# Mutating an antibody Fv against an ArsR family regulator

Target, a bacterial ArsR family transcriptional regulator: MKLLFHPKRNEIELSSVLQALSDPIRLNIVAEIQLNGEKPCSYFEVPIAKSTMSHHLRTLREAGVVFVRRQGTQRFISIRTKDLEDKFPGLLHSILNAFEVSSKK

Starting Fv (heavy chain H: and light chain L:, each numbered sequentially): VH: EVQLVESGGGLVQPGGSLRLSCAASGFSIDLHSIHWVRQAPGKGLEWVASIDTFDGDTSYADSVKGRFTISADTSKNTAYLQMNSLRAEDTAVYYCARLNYIPIPGGRPDDSTYWGQGTLVTVSS VL: DIQMTQSPSSLSASVGDRVTITCRASQSIDDKNFAWYQQKPGKAPKLLIYSASTLQSGVPSRFSGSRSGTDFTLTISSLQPEDFATYYCQQFSDDLRVTFGQGTKVELK

A model of the two together, with the target as the first chain:
């Protein structure tokens, strides 16, 4: 069984986190998980066959923003809240709050 | 609606090869695991192989390891089972399935388990 | 691999009978990774119970699942004519491996 790559806490880099969150689709994904908690990865699928959603989720995982765990036949995604708050206090909250404000018109 | 449709079954001689297809509609295989399960005539269910399309991770039953290869083409929304070195004991109806039975509160109604109709593979001289 | 042993392999029962099917795992498994299926002749399997004891949507309340140690039990409290079928237990591992029990055929007398 292939293990999913997640950077260790001390390997999470600010530039990687900011790059992973620099896309509106990925901001929406993280905002949804922040509001509603852990979700199956399939929650984020689109109805037509496109590979772009799996790329977005992998980008967040490899930057250390989210954690993907396996349970039986499914994968579940959550925010690495403790790790991000330890490394970058207040960062994620500020980004998501700014995103929410900027999305209102 | 969610559908899985198997194809590619047929009659083949021992030692032969066959490729099965599992065409998905109503959902993207991109974020799911796809499974092949077979059932010999009058026998029980036997898991064959699984693929997690996210990172391409695979698992195989010991009875088929080294002879069968599961794969997926997300651009065609289709999973495949390449069967080589076929034996008489591989004779079965082959199902593909999406097996999602750990629901999360607030999940979508279409996150459940789905099975195809099956495709018959017969291995005989 | 985890082996799943079902008993009995078949049984005959009358409408209204209480039916009990057991499935023994060769080692401890997580309830979340255990399910029961029903399969009628000529059809694909249908999920009945997931996470060992939770009924799938649309499954009648006469079906129930329970666990004691490595023994899992499916109970039909009052057998109905539509319950004639073969029943399978299943476990999943987190490494994408799947195991089915051998099946239990329930026949009407």
């Amino acid at each position: 069984m292939k293990l999913l790559f997640h950077p260790k806490r001390n390997e999470i880099e600010l530039s990687s986190v900011l790059q992973a969150l620099s896309d509106p689709i990925r901001l929406n994904i993280v905002a949804e998980i922040q509001l509603n908690g852990e979700k199956p990865c399939s929650y984020f699928e689109v109805p037509i066959a496109k590979s772009t959603m799996s790329h977005h989720l992998r980008t967040l995982r490899e930057a250390g923003v989210v954690f993907v765990r396996r349970q039986g036949t499914q994968r579940f995604i959550s925010i690495r809240t403790k790790d991000l708050e330890d490394k970058f206090p207040g960062l994620l909250h500020s980004i998501l709050n700014a995103f929410e404000v900027s999305s209102k018109k | 609606e969610v559908q899985l449709v198997e194809s590619g079954g047929g009659l083949v001689q021992p030692g032969g090869s066959l490729r099965l297809s599992c065409a998905a509609s109503g959902f993207s295989i991109d974020l799911h695991s796809i499974h092949w399960v077979r059932q010999a005539p009058g026998k029980g269910l036997e898991w064959v192989a699984s693929i997690d399309t996210f990172d391409g991770d695979t698992s195989y039953a010991d009875s088929v390891k080294g002879r069968f290869t599961i794969s997926a083409d997300t651009s065609k929304n289709t999973a495949y089972l390449q069967m080589n070195s076929l034996r008489a004991e591989d004779t079965a109806v082959y199902y593909c399935a999406r097996l999602n039975y750990i629901p999360i509160p607030g999940g979508r109604p279409d996150d459940s388990t789905y099975w195809g109709q099956g495709t018959l593979v017969t291995v005989s001289s | 691999d985890i082996q799943m042993t079902q008993s009995p392999s078949s049984l005959s029962a009358s409408v209204g009978d209480r039916v009990t099917i057991t499935c023994r795992a060769s080692q401890s498994i997580d309830d979340k990774n255990f399910a029961w299926y029903q399969q009628k002749p000529g059809k694909a399997p249908k999920l009945l119970i997931y996470s060992a004891s939770t009924l799938q949507s649309g499954v009648p309340s006469r079906f129930s699942g329970s666990r004691s140690g490595t023994d899992f039990t499916l109970t039909i409290s009052s057998l109905q004519p539509e319950d004639f079928a073969t029943y399978y237990c299943q476990q999943f591992s987190d490494d994408l491996r799947v195991t089915f029990g051998q099946g239990t055929k329930v026949e009407l007398k």

All structures and binding effects described here came from computation, not experiment.

## 1. H:D30K, L:S93Y, L:D94E

H:Asp30 in CDR-H1 touched target Ser51 and hydrogen-bonded to Ser54. In CDR-L3, L:Ser93 grazed target Gly72, while L:Asp94 bonded to its backbone and met Arg70. The variant was a far poorer predicted binder than the starting design, which remained the incumbent. It could not be placed reliably, though longer side chains may have broken the aspartates' hydrogen bonds.

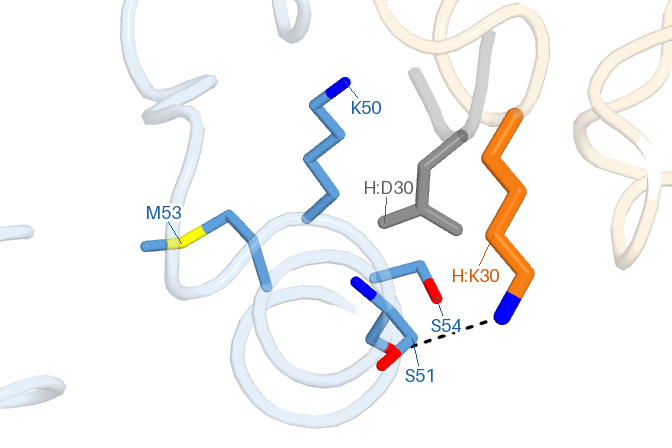
H:D30K near target Ser51, Met53 and Ser54, with the old side chain gray, the new one orange and the target blue. Each close-up shows one of several predicted models, with close polar atoms joined by dashes; only those that persist from model to model count as bonds in the text.

## 2. H:D52Q, H:F54Q

In CDR-H2, H:Asp52 formed salt bridges with target Arg70 and Arg75, and H:Phe54 lay against Ser54, Leu57 and Arg75. The pair was predicted to stabilize the complex and became the incumbent. H:Gln52 hydrogen-bonded to the target's Thr73 backbone, H:Gln54 reached Cys41, and both touched Arg75. The new contacts apparently outweighed the lost salt bridges, including one between H:Asp55 and target Arg61.

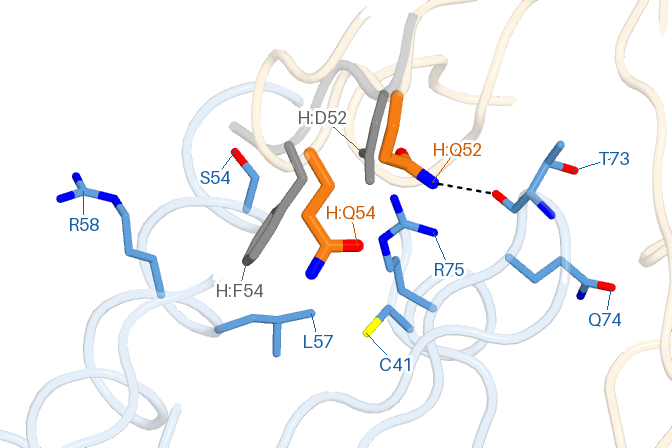
H:F54Q and H:D52Q beside target Cys41, Leu57, Thr73 and Arg75.

## 3. H:P105L, L:S93R

H:Pro105 in CDR-H3 brushed target Lys39, and L:Ser93 brushed Gly72 and Thr73. These mutations were expected to hurt badly and were dropped. No trustworthy binding mode emerged, and such faint original contacts did not explain the loss.

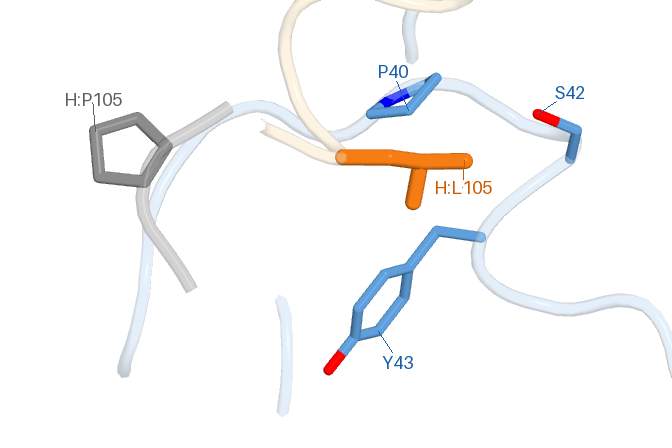
H:P105L, overlaid on the incumbent's pose, near target Pro40, Ser42 and Tyr43.

## 4. H:H32V, H:G56K, L:N33G

H:His32 rested on target Ser42 and hydrogen-bonded to Glu45, H:Gly56 skimmed Lys2, and L:Asn33 in CDR-L1 bonded to Gln71. The variant was inferior to the incumbent by the score. H:Val32 and L:Gly33 lacked the polar side chains for those bonds, and H:Lys56 added little. A new salt bridge from H:Arg98 to target Glu45 seemingly did not compensate.

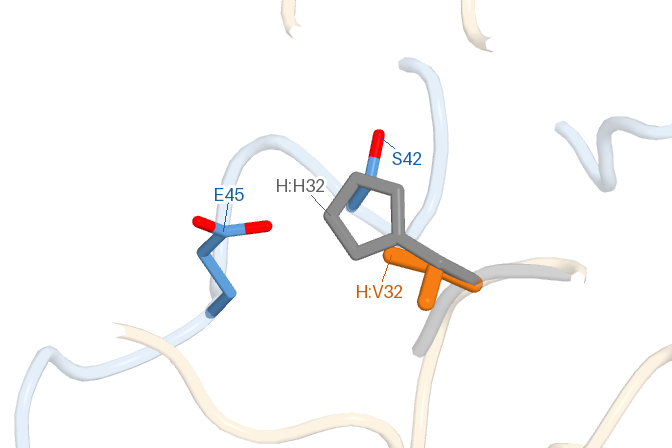
H:H32V beside target Ser42 and Glu45.

## 5. H:L31S, H:I104G

H:Leu31 nestled among target Cys41, Ser42, Phe44, Glu45, Met53, Ser54 and Leu57, a largely helical patch. H:Ile104 lay against Lys39 and Pro40. Shrinking both was predicted to destabilize the complex, so the incumbent stayed. H:Ser31 retained only Cys41 and a hydrogen bond to Ser54, while H:Gly104 lost contact. Reduced hydrophobic burial was the likely cost.

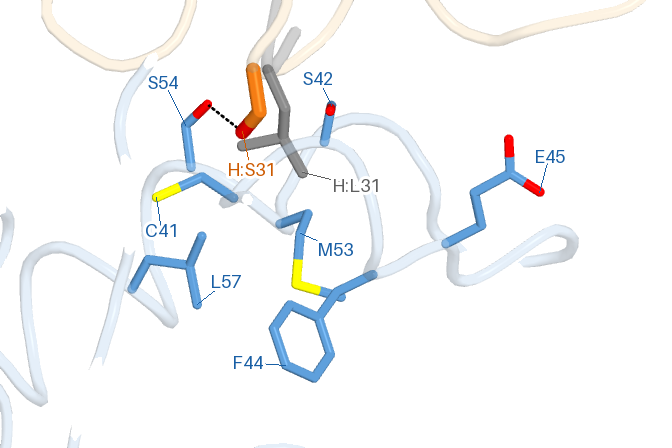
H:L31S among target Cys41, Phe44, Met53, Ser54 and Leu57.

## 6. H:F27Y, L:S93Y, L:L96R

H:Phe27 lightly touched target Glu45, L:Ser93 skirted Gly72 and Thr73, and L:Leu96 leaned on Thr73. The variant scored far below the incumbent. Neither tyrosine made substantial contact. L:Arg96 traded Thr73 for target Met1 and sat close to Arg70, where like charges probably repelled.

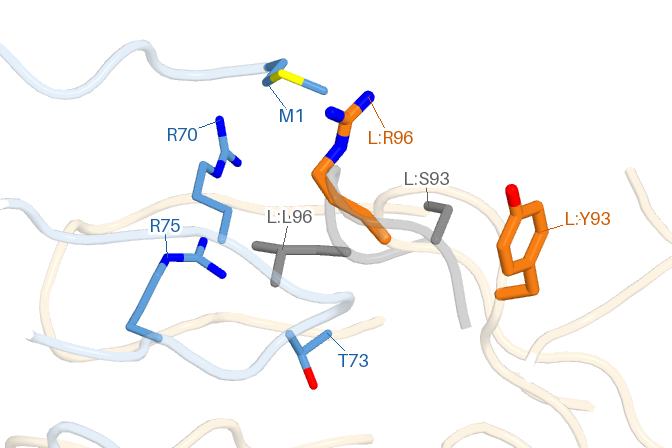
L:L96R and L:S93Y near target Met1, Arg70 and Thr73.

## 7. H:D55A, H:R108Y

H:Asp55 paired with target Arg75, touched Leu4 and made a backbone hydrogen bond to Lys2. H:Arg108 lay against Tyr43. The result was a much poorer predicted binder and was discarded. Its placement was uncertain, but alanine could not have kept the Arg75 salt bridge, a plausible contributor.

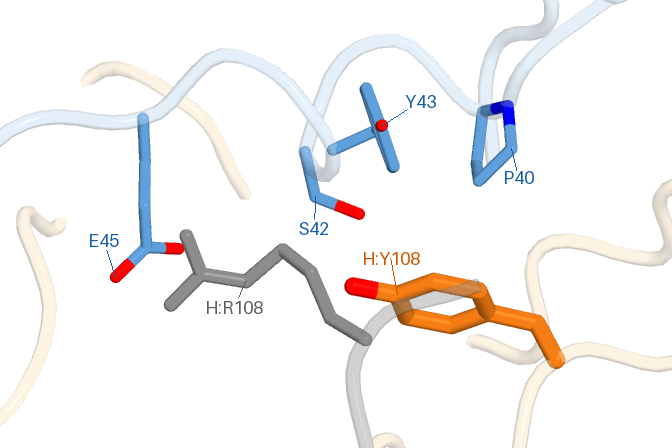
H:R108Y, overlaid on the incumbent's pose, near target Ser42, Tyr43 and Glu45.

## 8. H:G106E, L:F92E

H:Gly106 had no stable contact, and L:Phe92 in CDR-L3 rested on target Thr73. The glutamates were expected to help, and this variant became the incumbent. H:Glu106 formed a salt bridge with target Lys39. L:Glu92 met the Gly72–Thr73 turn and hydrogen-bonded to Thr73's backbone and side chain, which phenylalanine could not do. Either gain may have offset the backbone bonds lost by H:Leu99 and H:Tyr101.

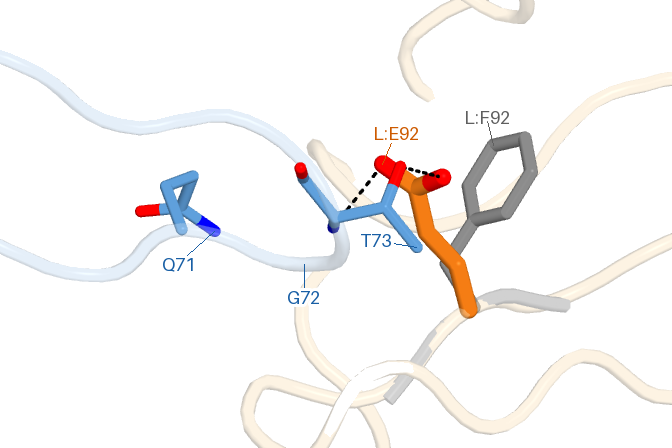
L:F92E beside target Gln71, Gly72 and Thr73.

## 9. H:N100D, L:V98T

H:Asn100 in CDR-H3 grazed target Ser42 and Gln74, and L:Val98 grazed Thr73. The variant was essentially level by the score, leaving the incumbent in place. H:Asp100 settled against Gln74 and L:Thr98 remained marginal, while L:Asn33 lost a bond to the target's Gly72 backbone. These similarly sized replacements perhaps exchanged one small contact for another.

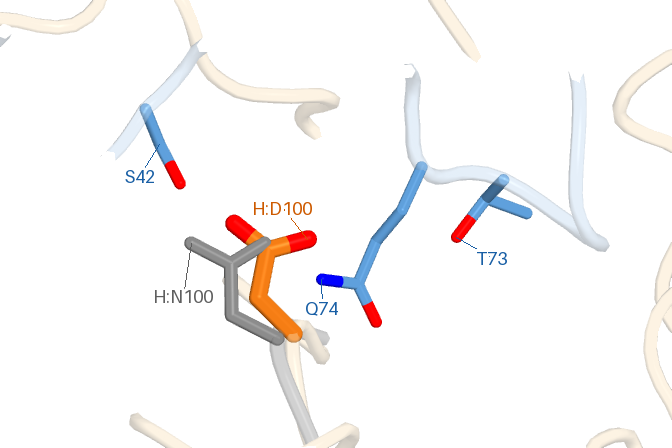
H:N100D near target Ser42, Thr73 and Gln74.

## 10. H:N100S, H:P105N, L:S93D

All three originals were peripheral: H:Asn100 by target Ser42 and Gln74, H:Pro105 by Lys39, and L:Ser93 by Gly72 and Thr73. Predicted binding hardly changed, and the mutations were not kept. H:Ser100 met Gln74, H:Asn105 lost contact and L:Asp93 stayed peripheral. H:Tyr101 regained its backbone bond to target Gln74 as H:Ile102 lost its own, possibly an even trade.

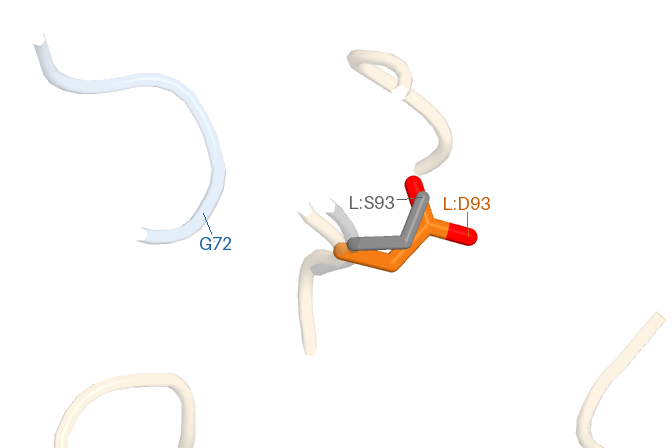
L:S93D beside target Gly72.

## 11. L:N33G, L:S93V

L:Asn33 hydrogen-bonded to target Gln71 and the Gly72 backbone, while L:Ser93 only skimmed the neighboring turn. The pair was predicted to destabilize the complex greatly and was dropped. Neither replacement held a contact, and L:Asp30 also lost its bond to target Gln71. As in variant 4, removing the asparagine probably weakened this polar network.

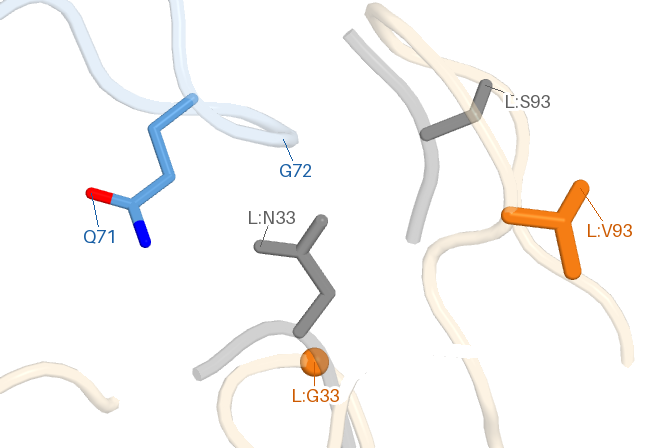
L:N33G and L:S93V near target Gln71 and Gly72.

## 12. H:L31D, H:H32L

H:Leu31 occupied the target patch around Phe44, Met53 and Leu57, and H:His32 touched Ser42 and bonded to Glu45. The variant was far inferior to the incumbent by the score. The complex could not be modelled with confidence. Aspartate would have put charge against hydrophobic residues, and leucine could not have replaced the histidine's hydrogen bond.

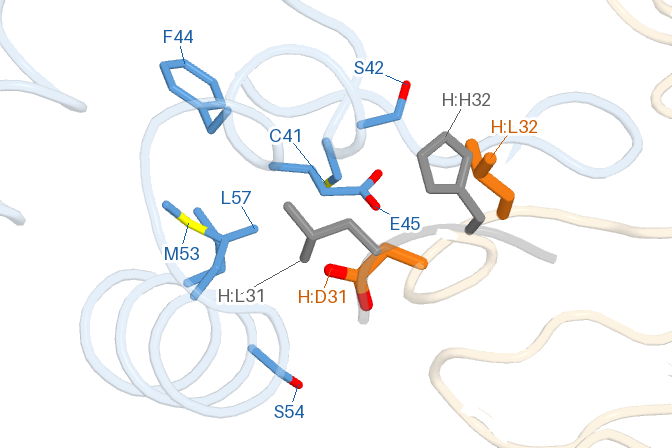
H:L31D and H:H32L near target Ser42, Phe44, Glu45, Met53 and Leu57.

## 13. H:L31E, H:H35T, H:Q54K

H:Leu31 filled the same patch, H:His35 touched target Thr73, and H:Gln54 touched Cys41. Together the mutations were expected to hurt severely, and the incumbent stood. With the geometry unresolved, burying glutamate at H:31 was one suspect and bringing H:Lys54 near target Arg75 another.

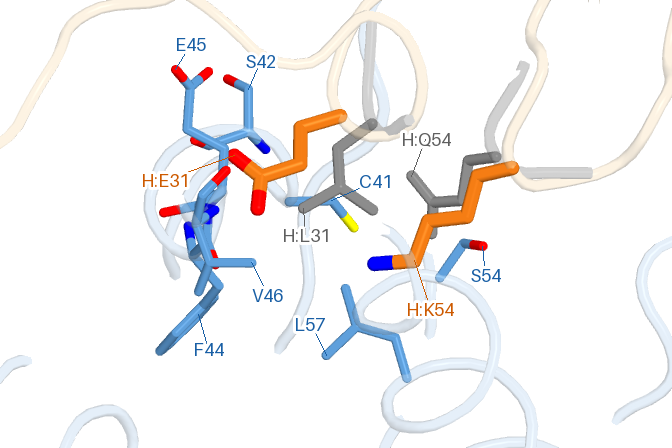
H:L31E and H:Q54K, overlaid on the incumbent's pose, near target Cys41, Phe44, Ser54 and Leu57.

## 14. H:N100D, H:P103G, L:S93R

H:Asn100 brushed target Ser42 and Gln74, H:Pro103 made no lasting contact, and L:Ser93 brushed Gly72 and Thr73. The variant was a better predicted binder and became the incumbent. H:Asp100 lay against Gln74 and H:Tyr101 recovered its backbone bond there, although H:Ile104 left target Tyr43. H:Gly103 stayed out of contact and L:Arg93 remained marginal.

Glycine may have let CDR-H3 relax, but no mutation was isolated. H:N100D had appeared in the neutral variant 9 and L:S93R in the much poorer variant 3, so context evidently mattered.

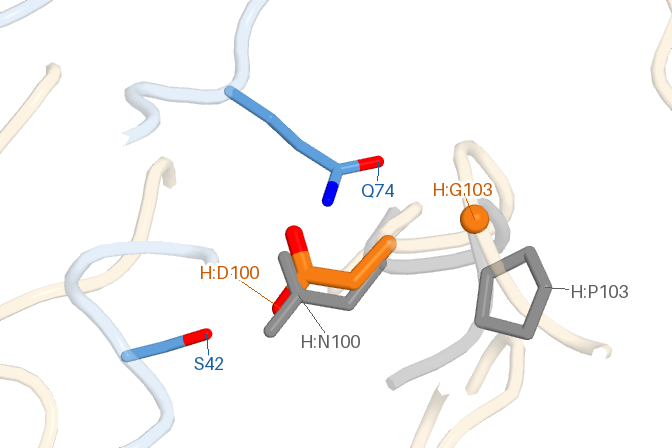
H:N100D and H:P103G near target Ser42 and Gln74.

## 15. H:S28P, H:L31V

H:Ser28 skirted target Glu45, Val46 and Ile48, while H:Leu31 sat in its helical patch. The variant scored far worse than the incumbent and yielded no dependable structure. Valine may have been too short to fill the patch, or proline may have distorted CDR-H1.

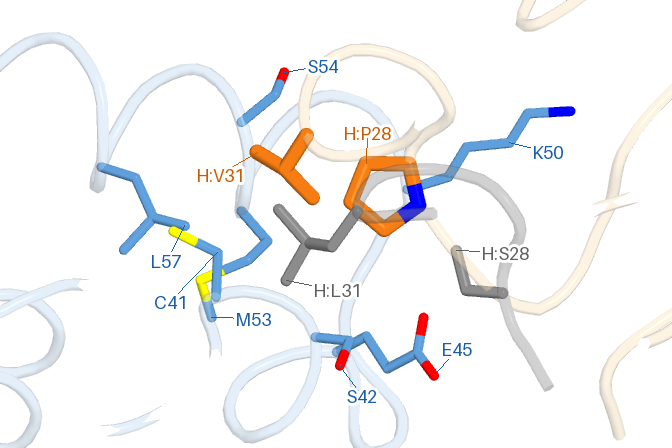
H:L31V and H:S28P near target Cys41, Glu45, Met53 and Leu57.

## 16. H:D55I, L:L96I

H:Asp55 contacted target Lys2 and Leu4 and formed a salt bridge with Arg75, while L:Leu96 rested on Thr73. This was a far poorer predicted binder and was not kept. Its position on the target was unclear. As in variant 7, losing the charge at H:55 was a plausible cause, though the reshaped L:96 could have contributed.

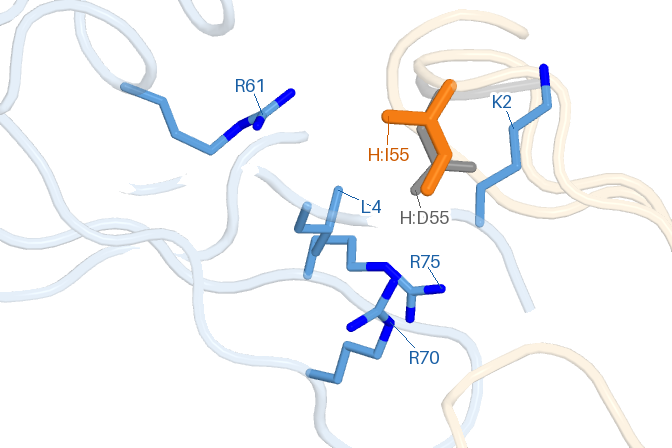
H:D55I, overlaid on the incumbent's pose, near target Lys2, Leu4 and Arg75.

## The final design and what the target favors

Variant 14 was the best overall, a far better predicted binder than the start, with a confidently modelled interface. It carried H:D52Q, H:F54Q, H:N100D, H:P103G, H:G106E, L:F92E and L:S93R.

Final sequence: VH: EVQLVESGGGLVQPGGSLRLSCAASGFSIDLHSIHWVRQAPGKGLEWVASIQTQDGDTSYADSVKGRFTISADTSKNTAYLQMNSLRAEDTAVYYCARLDYIGIPEGRPDDSTYWGQGTLVTVSS VL: DIQMTQSPSSLSASVGDRVTITCRASQSIDDKNFAWYQQKPGKAPKLLIYSASTLQSGVPSRFSGSRSGTDFTLTISSLQPEDFATYYCQQERDDLRVTFGQGTKVELK

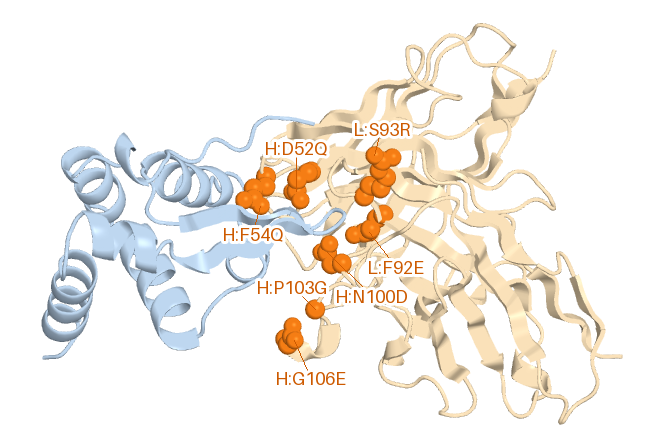
The final complex, with the target pale blue, the binder pale orange and side chains changed from the start as orange spheres.

Because mutations always came in groups, single-position preferences remained inferences. The predictions favored leucine at H:31 for the target patch around Phe44, Met53 and Leu57. Beside it, they favored hydrogen bonding from H:Asp30 to target Ser54 and from H:His32 to Glu45.

Along the target's Arg70–Phe76 hairpin, they favored polar partners: L:Asn33 for Gln71, L:Asp94 for Gly72, L:Glu92 and H:Gln52 for Thr73, and acidic H:Asp55 for Arg75. H:Tyr101 and H:Ile102 added backbone bonds to target Gln74, and H:Gln54 met Cys41. H:Glu106 was carried forward, but its salt bridge to target Lys39 was not evident in the final model.

The predictions argued against smaller or charged residues at H:31, nonpolar ones at H:32 or H:55, glycine at L:33, and arginine at L:96, close to target Arg70.